Side-chain swaps in a minibinder against dihydroneopterin aldolase

The target is dihydroneopterin aldolase from Rhodospirillales.

Target sequence: MPITSARILLENFAVTVDIGIHDFERGQPQRVLVSVEMEVDVDPTGAGDDIERVLDYDFVRTEILDLVSEQRFNLQETFCHAIIQIIAERSAVRWVRVTTRKPDVYEDCEAVGFSLLYER

Starting binder sequence: RAREAIRAFAEATGSPEEGEAFYRQARARIKNFIKRNPDLSEEEIRRALYEQFKSQMGERFEEYRPIFEVALEEILAQ

Here is the predicted structure of the unmutated complex.
């Protein structure tokens, strides 16, 4: 039974981000939920339960944390794009979708978000 | 009351859009904080939110304080 597709998902990773266009948002970290879905190269014979034969997903979380510690953003689009650029550096990634959600913008909806898809 | 606080902010700063955006976001943030902390008393909620906004905004909090207080009282009254 050949496996031809594998995906890694990071769902609703909560980070605090200095983001937004308003003066009151500068220097005030906002809760943002980041979701990443990516299709990665799969070993057609299985990985043999060997971590070194699969893409280690830890870098996604770590790189996002480093990114938000190093800069502020005006727009969710720019934040999404920056995350995509980091992930796209891994050749094992066939495509990646990044979605960000700001839950604290409007009290009458769950979130305002942005989503970008990159295909190699 | 929210209108009065926002209008006063706009007159003092020239930024009606900033006051309205802050009010809107403050209401959403306060509401979500209460939802995430169902076991906190009203007094604990007031203290935590006040300290969060003040700590994060620093000196600028004083300009927004009237709007924050209206937003907080409106949500707690629900």
């Amino acid at each position: 039974m050949p496996i031809t597709s594998a995906r890694i998902l990071l769902e609703n990773f909560a980070v605090t981000v200095d983001i937004g266009i308003h003066d009151f948002e500068r220097g005030q970290p906002q809760r943002v939920l980041v979701s990443v879905e990516m299709e990665v190269d799969v070993d057609p014979t299985g990985a043999g339960d060997d971590i070194e034969r699969v893409l280690d997903y830890d870098f996604v979380r770590t790189e996002i944390l480093d990114l938000v510690s190093e800069q502020r953003f005006n727009l969710q689009e720019t934040f999404c794009h920056a995350i995509i650029q980091i992930i796209a550096e891994r050749s094992a990634v066939r495509w990646v979708r990044v979605t960000t959600r700001k839950p604290d913008v409007y009290e009458d909806c769950e979130a305002v978000g942005f989503s970008l898809l990159y295909e190699r | 009351r929210a209108r009065e606080a926002i209008r006063a902010f706009a007159e003092a700063t020239g930024s009606p859009e900033e006051g309205e955006a802050f009010y809107r976001q403050a209401r959403a943030r306060i509401k979500n904080f209460i939802k995430r902390n169902p076991d906190l008393s009203e007094e604990e909620i007031r203290r935590a939110l006040y300290e969060q906004f003040k700590s994060q905004m620093g000196e600028r909090f004083e300009e927004y304080r009237p709007i924050f207080e209206v937003a907080l009282e409106e949500i707690l009254a629900q």

Every structure and every change in binding described here is a computed prediction, not a measurement.

1. For Glu18→Ile + Ala21→Ile + Arg60→Phe, predicted binding is lower than for the template, the best design so far and at this point the starting binder. Binder Glu18 hydrogen-bonds to target His22 and the Asp23 backbone, whereas Ile18 only rests against target Phe24. Ile21 keeps the alanine's partners, but Phe60 gives up the arginine's hydrogen bonds to the backbone of target Asp23 and Arg26. Polar links to target Glu25 and Glu107 also disappear. The added hydrophobic surface probably fails to repay these losses, and the template stays.

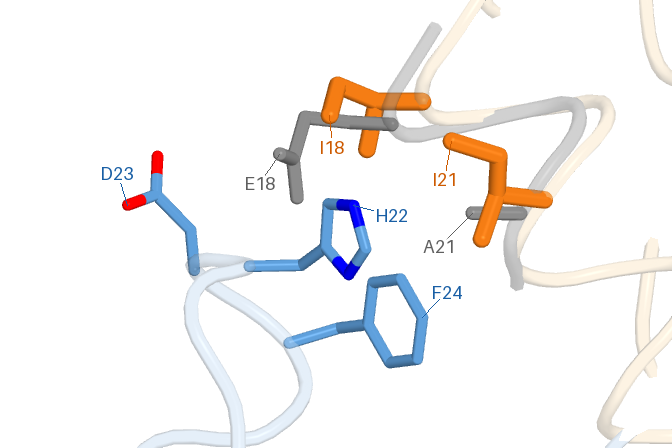
Glu18→Ile + Ala21→Ile beside target His22, Asp23 and Phe24, with old side chains in gray, new ones in orange and target residues in blue. Throughout, dashed lines are the polar contacts of just the one model drawn; a bond that most other predictions lack is treated as absent in the text.

2. The computed effect of Ala48→Arg + Gln56→Asn + Pro66→Glu on binding is neutral. Binder positions 48 and 66 have no lasting contact with the target before or after. At position 56, the shorter amide still lies against target Gln28 and now meets Pro29 too. That brings no net gain in this combination, and none of the swaps is kept.

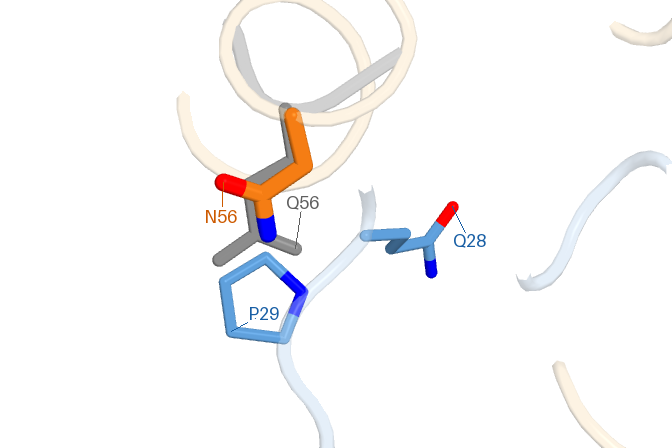
Gln56→Asn with target Gln28 and Pro29.

3. It would seem that Gln25→Asn + Lys31→Arg + Ile75→Lys leaves predicted affinity lower. Binder Asn25 stays against target Phe24 but, being a carbon shorter, misses the hydrogen bond to target Glu25. Binder Arg31 trades the lysine's salt bridge with target Glu107 for hydrogen bonds to the backbone of Glu107 and Cys109, while binder Lys75 takes over the bridge. Lost reach at position 25 is a plausible cause, though not an isolated one. The template stands.

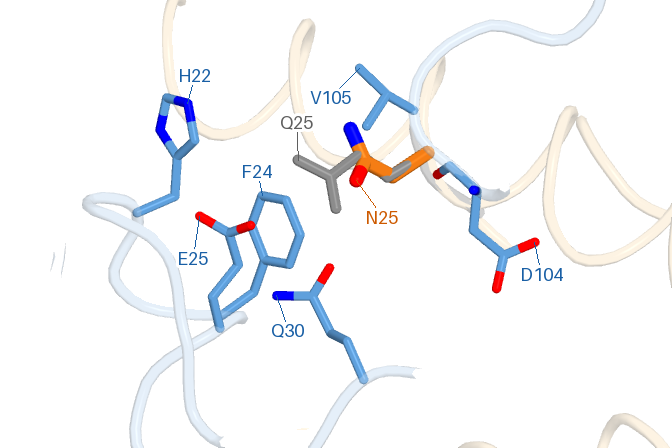
Gln25→Asn among target residues including Phe24, Glu25 and Asp104.

4. The binder bearing Glu17→Asp + Phe53→Leu is predicted to perform like the template. Neither acid at binder position 17 engages the target consistently, and leucine at 53 only grazes target Gln28, as phenylalanine does. The aromatic ring therefore seems dispensable in this setting. The swaps are not carried forward.

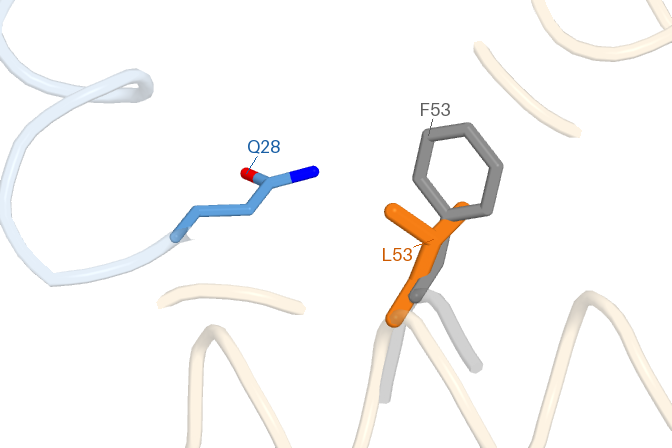
Phe53→Leu near target Gln28.

5. The computed verdict on Ala28→His + Phe53→Tyr is greatly reduced binding. The binder can no longer be placed reliably on the target, so there are no new contacts to read. In the template, binder Ala28 nestles against target Asp104, Tyr106 and Glu107, while Phe53 is peripheral. An imidazole ring may crowd a spot suited to a methyl group, although the tyrosine could share the blame. The variant is dropped.

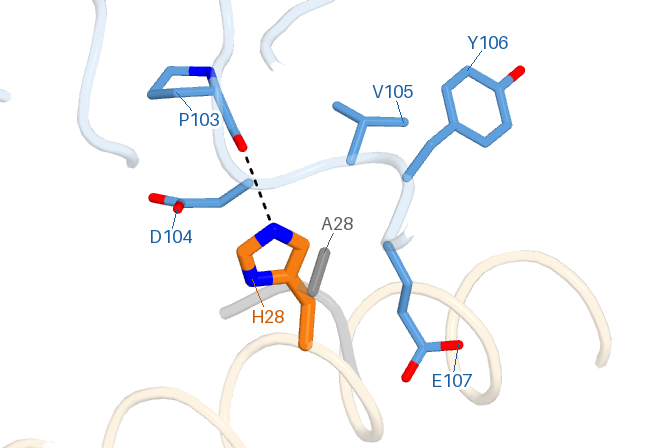
Ala28→His with the target loop from Pro103 to Glu107.

6. By the model's reckoning, the Gln25→His + Glu69→Met variant is a stronger binder than the template. Binder His25 keeps the contact with target Phe24, adds one with Gln30, and exchanges the hydrogen bond to target Glu25 for one to the Asp104 backbone. A flat ring with polar nitrogens can pack and hydrogen-bond at once, here linking separate stretches of the target. Position 69 stays out of the interface, so histidine is the likelier contributor. Both swaps enter the template.

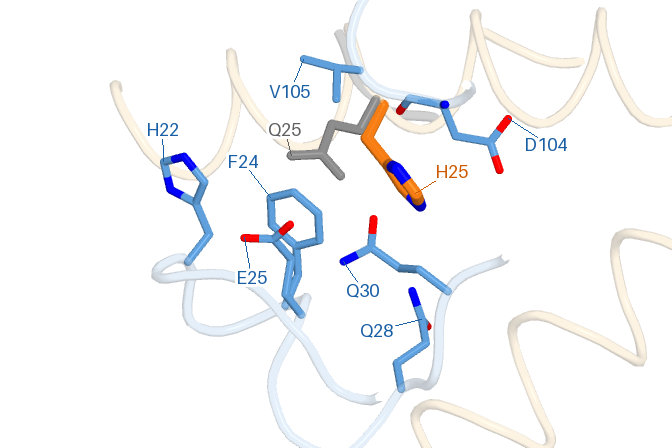
Gln25→His among target residues including Phe24, Glu25, Gln30 and Asp104.

7. For Ala21→Trp + Ala28→Tyr + Lys31→Arg, predicted binding is much lower, and no trustworthy arrangement of the complex emerges. Both alanines lie on the binder's second helix and face the target, Ala21 against His22 and Phe24, and Ala28 against the loop around Tyr106. Large rings at these sites could hold the helix away from the surface. The salt-bridging Lys31 changes too, so the cause cannot be assigned. The template is unchanged.

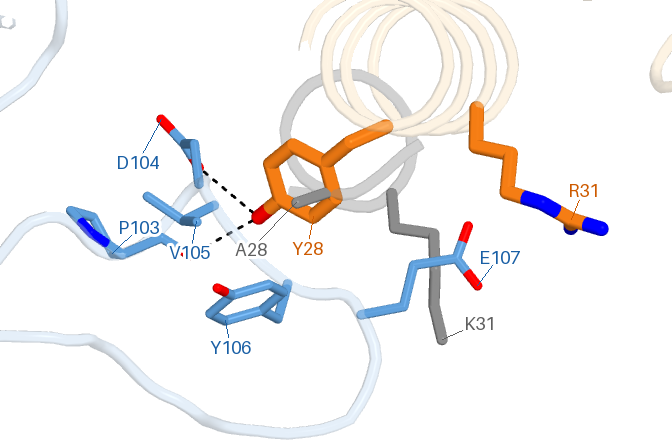
Ala28→Tyr + Lys31→Arg alongside target Pro103 through Glu107.

8. The modelled effect of His25→Tyr + Arg27→Asn + Arg60→Gln on binding is severely detrimental. With the binder's placement uncertain, only the template's contacts offer clues. There, His25 bonds to the backbone of target Asp104, Arg27 pairs with target Glu107, and Arg60 holds the backbone of target Asp23 and Arg26. Removing positive charges near acidic loops while enlarging residue 25 probably disturbs several anchors together. Nothing is kept.

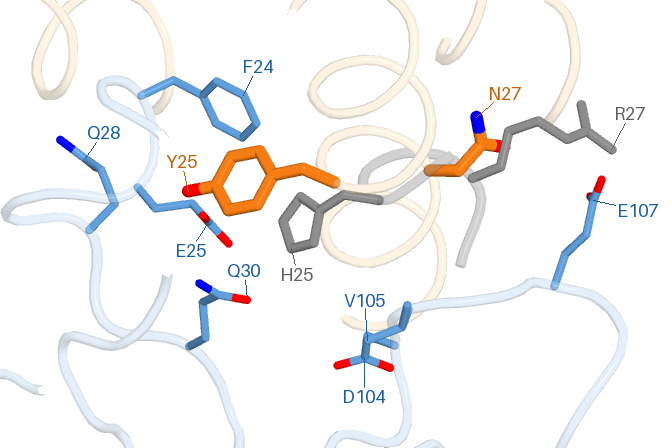
His25→Tyr + Arg27→Asn with target residues including Phe24, Asp104 and Glu107.

9. It would seem that His25→Asn + Lys31→His leaves expected affinity far lower. Binder Asn25 retains the contact with target Phe24 and the bond to the Asp104 backbone, but loses Gln30. Binder His31, shorter than lysine and mostly uncharged, touches target Glu107 without forming a salt bridge. Packing also lapses between binder Ala28 and target Glu107, and between binder Arg36 and target Arg31. Lost charge pairing and looser packing may both matter, and the template remains.

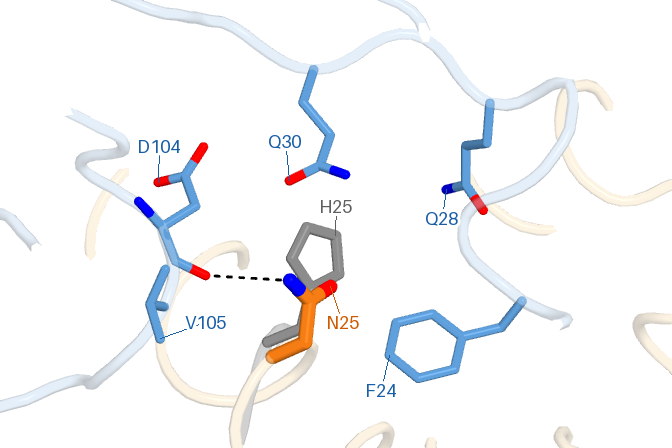
His25→Asn with target Phe24, Gln28, Gln30, Asp104 and Val105.

10. The binder bearing Phe22→Val + Asn32→Glu + Phe53→Glu is predicted to fall far short of the template. Binder Asn32 hydrogen-bonds to target Asp104 and the Pro103 backbone, whereas Glu32 finds no stable partner. A carboxylate cannot donate hydrogen bonds as an amide does, and Asp104 probably repels it. Binder Val22 still meets target Phe24, and Glu53 sits clear of the target. Binder Glu18 also lets go of Asp23 and cedes its His22 hydrogen bond to Glu17. Despite a new salt bridge from binder Arg60 to target Asp23, the variant is discarded.

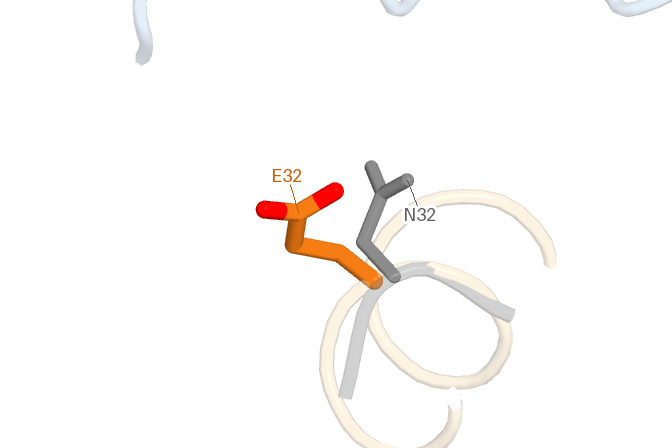
Asn32→Glu, with the old binder laid onto the new pose and no target residue near enough to draw.

11. The predicted verdict on Phe22→Ser + Ala28→Phe is reduced binding. Binder Phe28 keeps the alanine's partners and adds target Val105, so a ring can be accommodated here, though perhaps at a price. Further along the helix, binder Glu18 loses its hydrogen bonds to target His22 and Asp23, and Glu17 bonds to His22 instead. Binder Ser22 still touches target Phe24 but offers much less nonpolar surface. Either swap could explain the decline, and neither is retained.

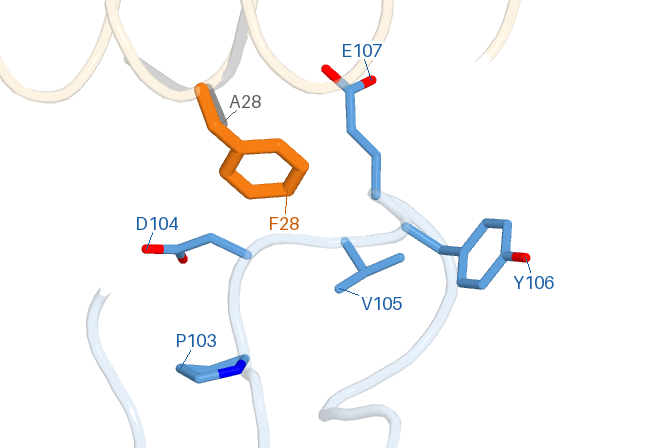
Ala28→Phe by target Pro103 through Glu107, with the old binder laid onto the new pose.

12. By the model's reckoning, the Ala28→Pro variant is a far weaker binder than the template, and it settles into no dependable position on the target. This time a single swap is responsible. Proline lacks the backbone NH that a helix needs for its own hydrogen bonding, so it probably distorts the binder just where it meets target Asp104, Tyr106 and Glu107. Alanine stays.

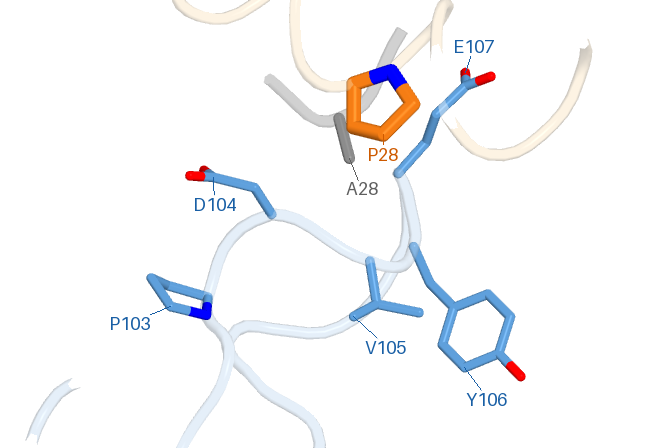
Ala28→Pro with target residues Pro103 to Glu107.

13. For Gln56→Asn, computed binding to the target is higher. Binder Gln56 only brushes target Gly27 and Gln28, whereas Asn56 sits against Gln28. Binder Arg29 and Phe53 now meet that glutamine too, and Arg29 gains a hydrogen bond to the backbone of target Pro29. Binder Glu18 parts from target Asp23, losing a backbone hydrogen bond but also a close approach of like charges. The shorter side chain seems to permit closer seating. The same swap is part of the neutral variant 2, so its value apparently depends on the surrounding sequence. Asn56 joins the template.

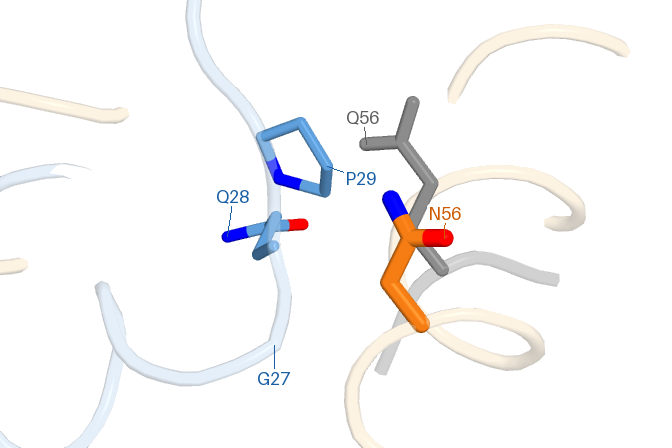
Gln56→Asn beside target Gly27, Gln28 and Pro29.

14. The predicted effect of Arg60→His on binding is detrimental. In the current template, binder Arg60 forms a salt bridge with target Asp23 and hydrogen-bonds to the backbone of Asp23 and Arg26. His60 maintains none of this, and binder Tyr64 loses its own hydrogen bond to Asp23, among other shifts. This lone swap suggests that the site needs arginine's reach, charge and hydrogen-bond donors. Arg60 is retained.

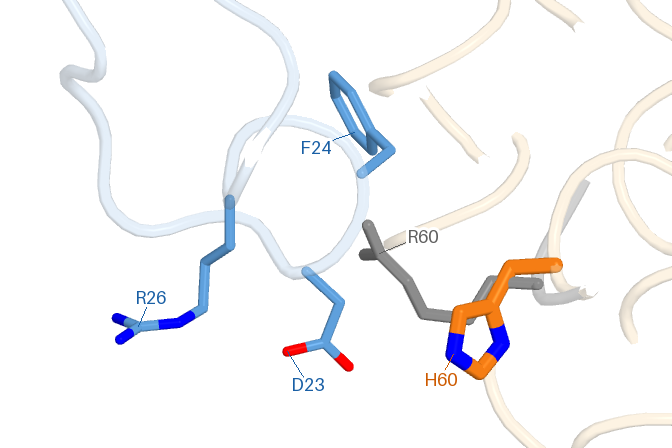
Arg60→His with target Asp23, Phe24 and Arg26.

15. It would seem that Glu51→Asp leaves modelled affinity where it was. This residue on the binder's third helix has no persistent contact with the target in either form. Shortening it preserves the negative charge and presumably changes little that the target encounters. The template keeps Glu51.

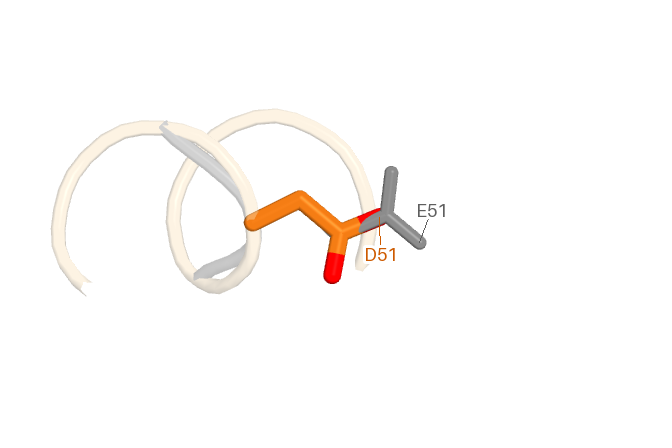
Glu51→Asp, with no target residue close enough to be shown.

16. The binder bearing Phe53→His + Glu63→Ala + Ile75→Val is predicted to outperform the template. Binder His53 preserves ring packing against target Gln28 and adds a hydrogen bond, which phenylalanine's side chain cannot offer this polar neighbor. Ala63 and Val75 make no sustained contact. Elsewhere, binder His25 and Ala28 shift their packing from target Gln30 and Glu107, respectively, to Val105, and binder Lys31 bonds to the Glu107 backbone. His53 offers the most direct explanation, but it is not tested alone. All three swaps pass into the template.

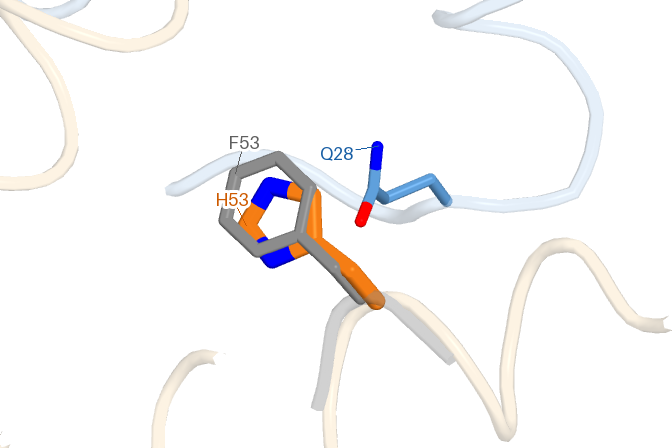
Phe53→His next to target Gln28.

17. The modelled verdict on Ala21→Tyr + Gln78→Arg is sharply reduced binding. Binder Tyr21 lies against target His22 and Phe24, just as alanine does. The binder's last residue loses a marginal touch on target Glu107, and Ala28 slips off target Val105. These small changes do not explain so large a drop, though strain from extra bulk at position 21 would fit variants 1 and 7. The template holds.

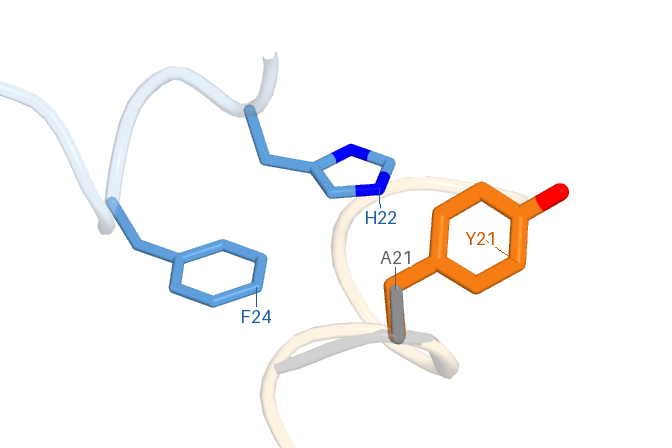
Ala21→Tyr with target His22 and Phe24.

18. By the model's reckoning, the Asn32→Asp + Arg36→Leu + Arg60→Val variant is a much weaker binder than the template, with no credible bound geometry. Binder Asp32 would put a negative charge where an amide bonds to target Pro103 and Asp104, and Val60 cannot reproduce arginine's hold on target Asp23 and Arg26. Leu36 removes a positive charge near target Arg31, but any relief is apparently outweighed. The swaps are set aside.

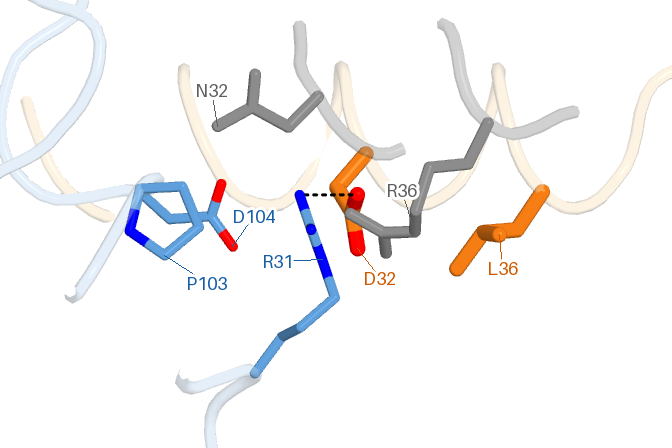
Asn32→Asp + Arg36→Leu with target Arg31, Pro103 and Asp104.

The best design overall is variant 16, which carries Gln25→His + Phe53→His + Gln56→Asn + Glu63→Ala + Glu69→Met + Ile75→Val. It is predicted to bind far better than the starting binder, and its interface is modelled with confidence.

Final binder sequence: RAREAIRAFAEATGSPEEGEAFYRHARARIKNFIKRNPDLSEEEIRRALYEQHKSNMGERFEAYRPIFMVALEEVLAQ

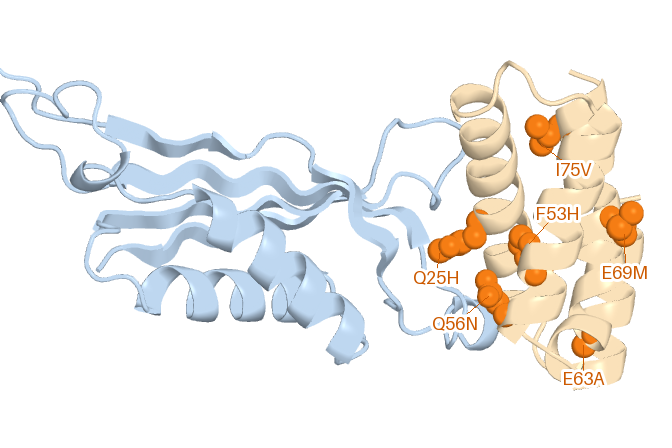
The whole final complex, with the target in pale blue, the binder in pale orange and the side chains that differ from the start as orange spheres.

The predictions favor a binder whose second helix lies closely across two stretches of the target, His22 to Arg31 and Pro103 to Glu107. On that helix they favor alanine at 21 and 28, and histidine at 25, where a compact polar ring meets target Phe24 and Val105 and bonds to the Asp104 backbone. Binder Phe22, Met57 and Tyr64 complete the packing around target Phe24. An amide at binder position 32 suits target Pro103 and Asp104, and long, positive side chains at 27 and 31 suit target Glu107.

On the binder's other helices, the predictions favor asparagine at 56 and histidine at 53, both against target Gln28, and arginine at 60, reaching target Asp23 and the Arg26 backbone. Single swaps support Asn56, Arg60 and the exclusion of proline at 28, while the other preferences are inferred from combined swaps or contacts alone. The swaps tried at binder positions 17, 48, 51 and 66, which lack stable target contacts, make little apparent difference.

For predicted binding, the things to avoid in the binder are bulk at 21 or 28, proline at 28, an acid at 32, and asparagine or tyrosine at 25. The predictions also disfavor giving up the charged anchors at 27, 31 and 60 for shorter or hydrophobic side chains.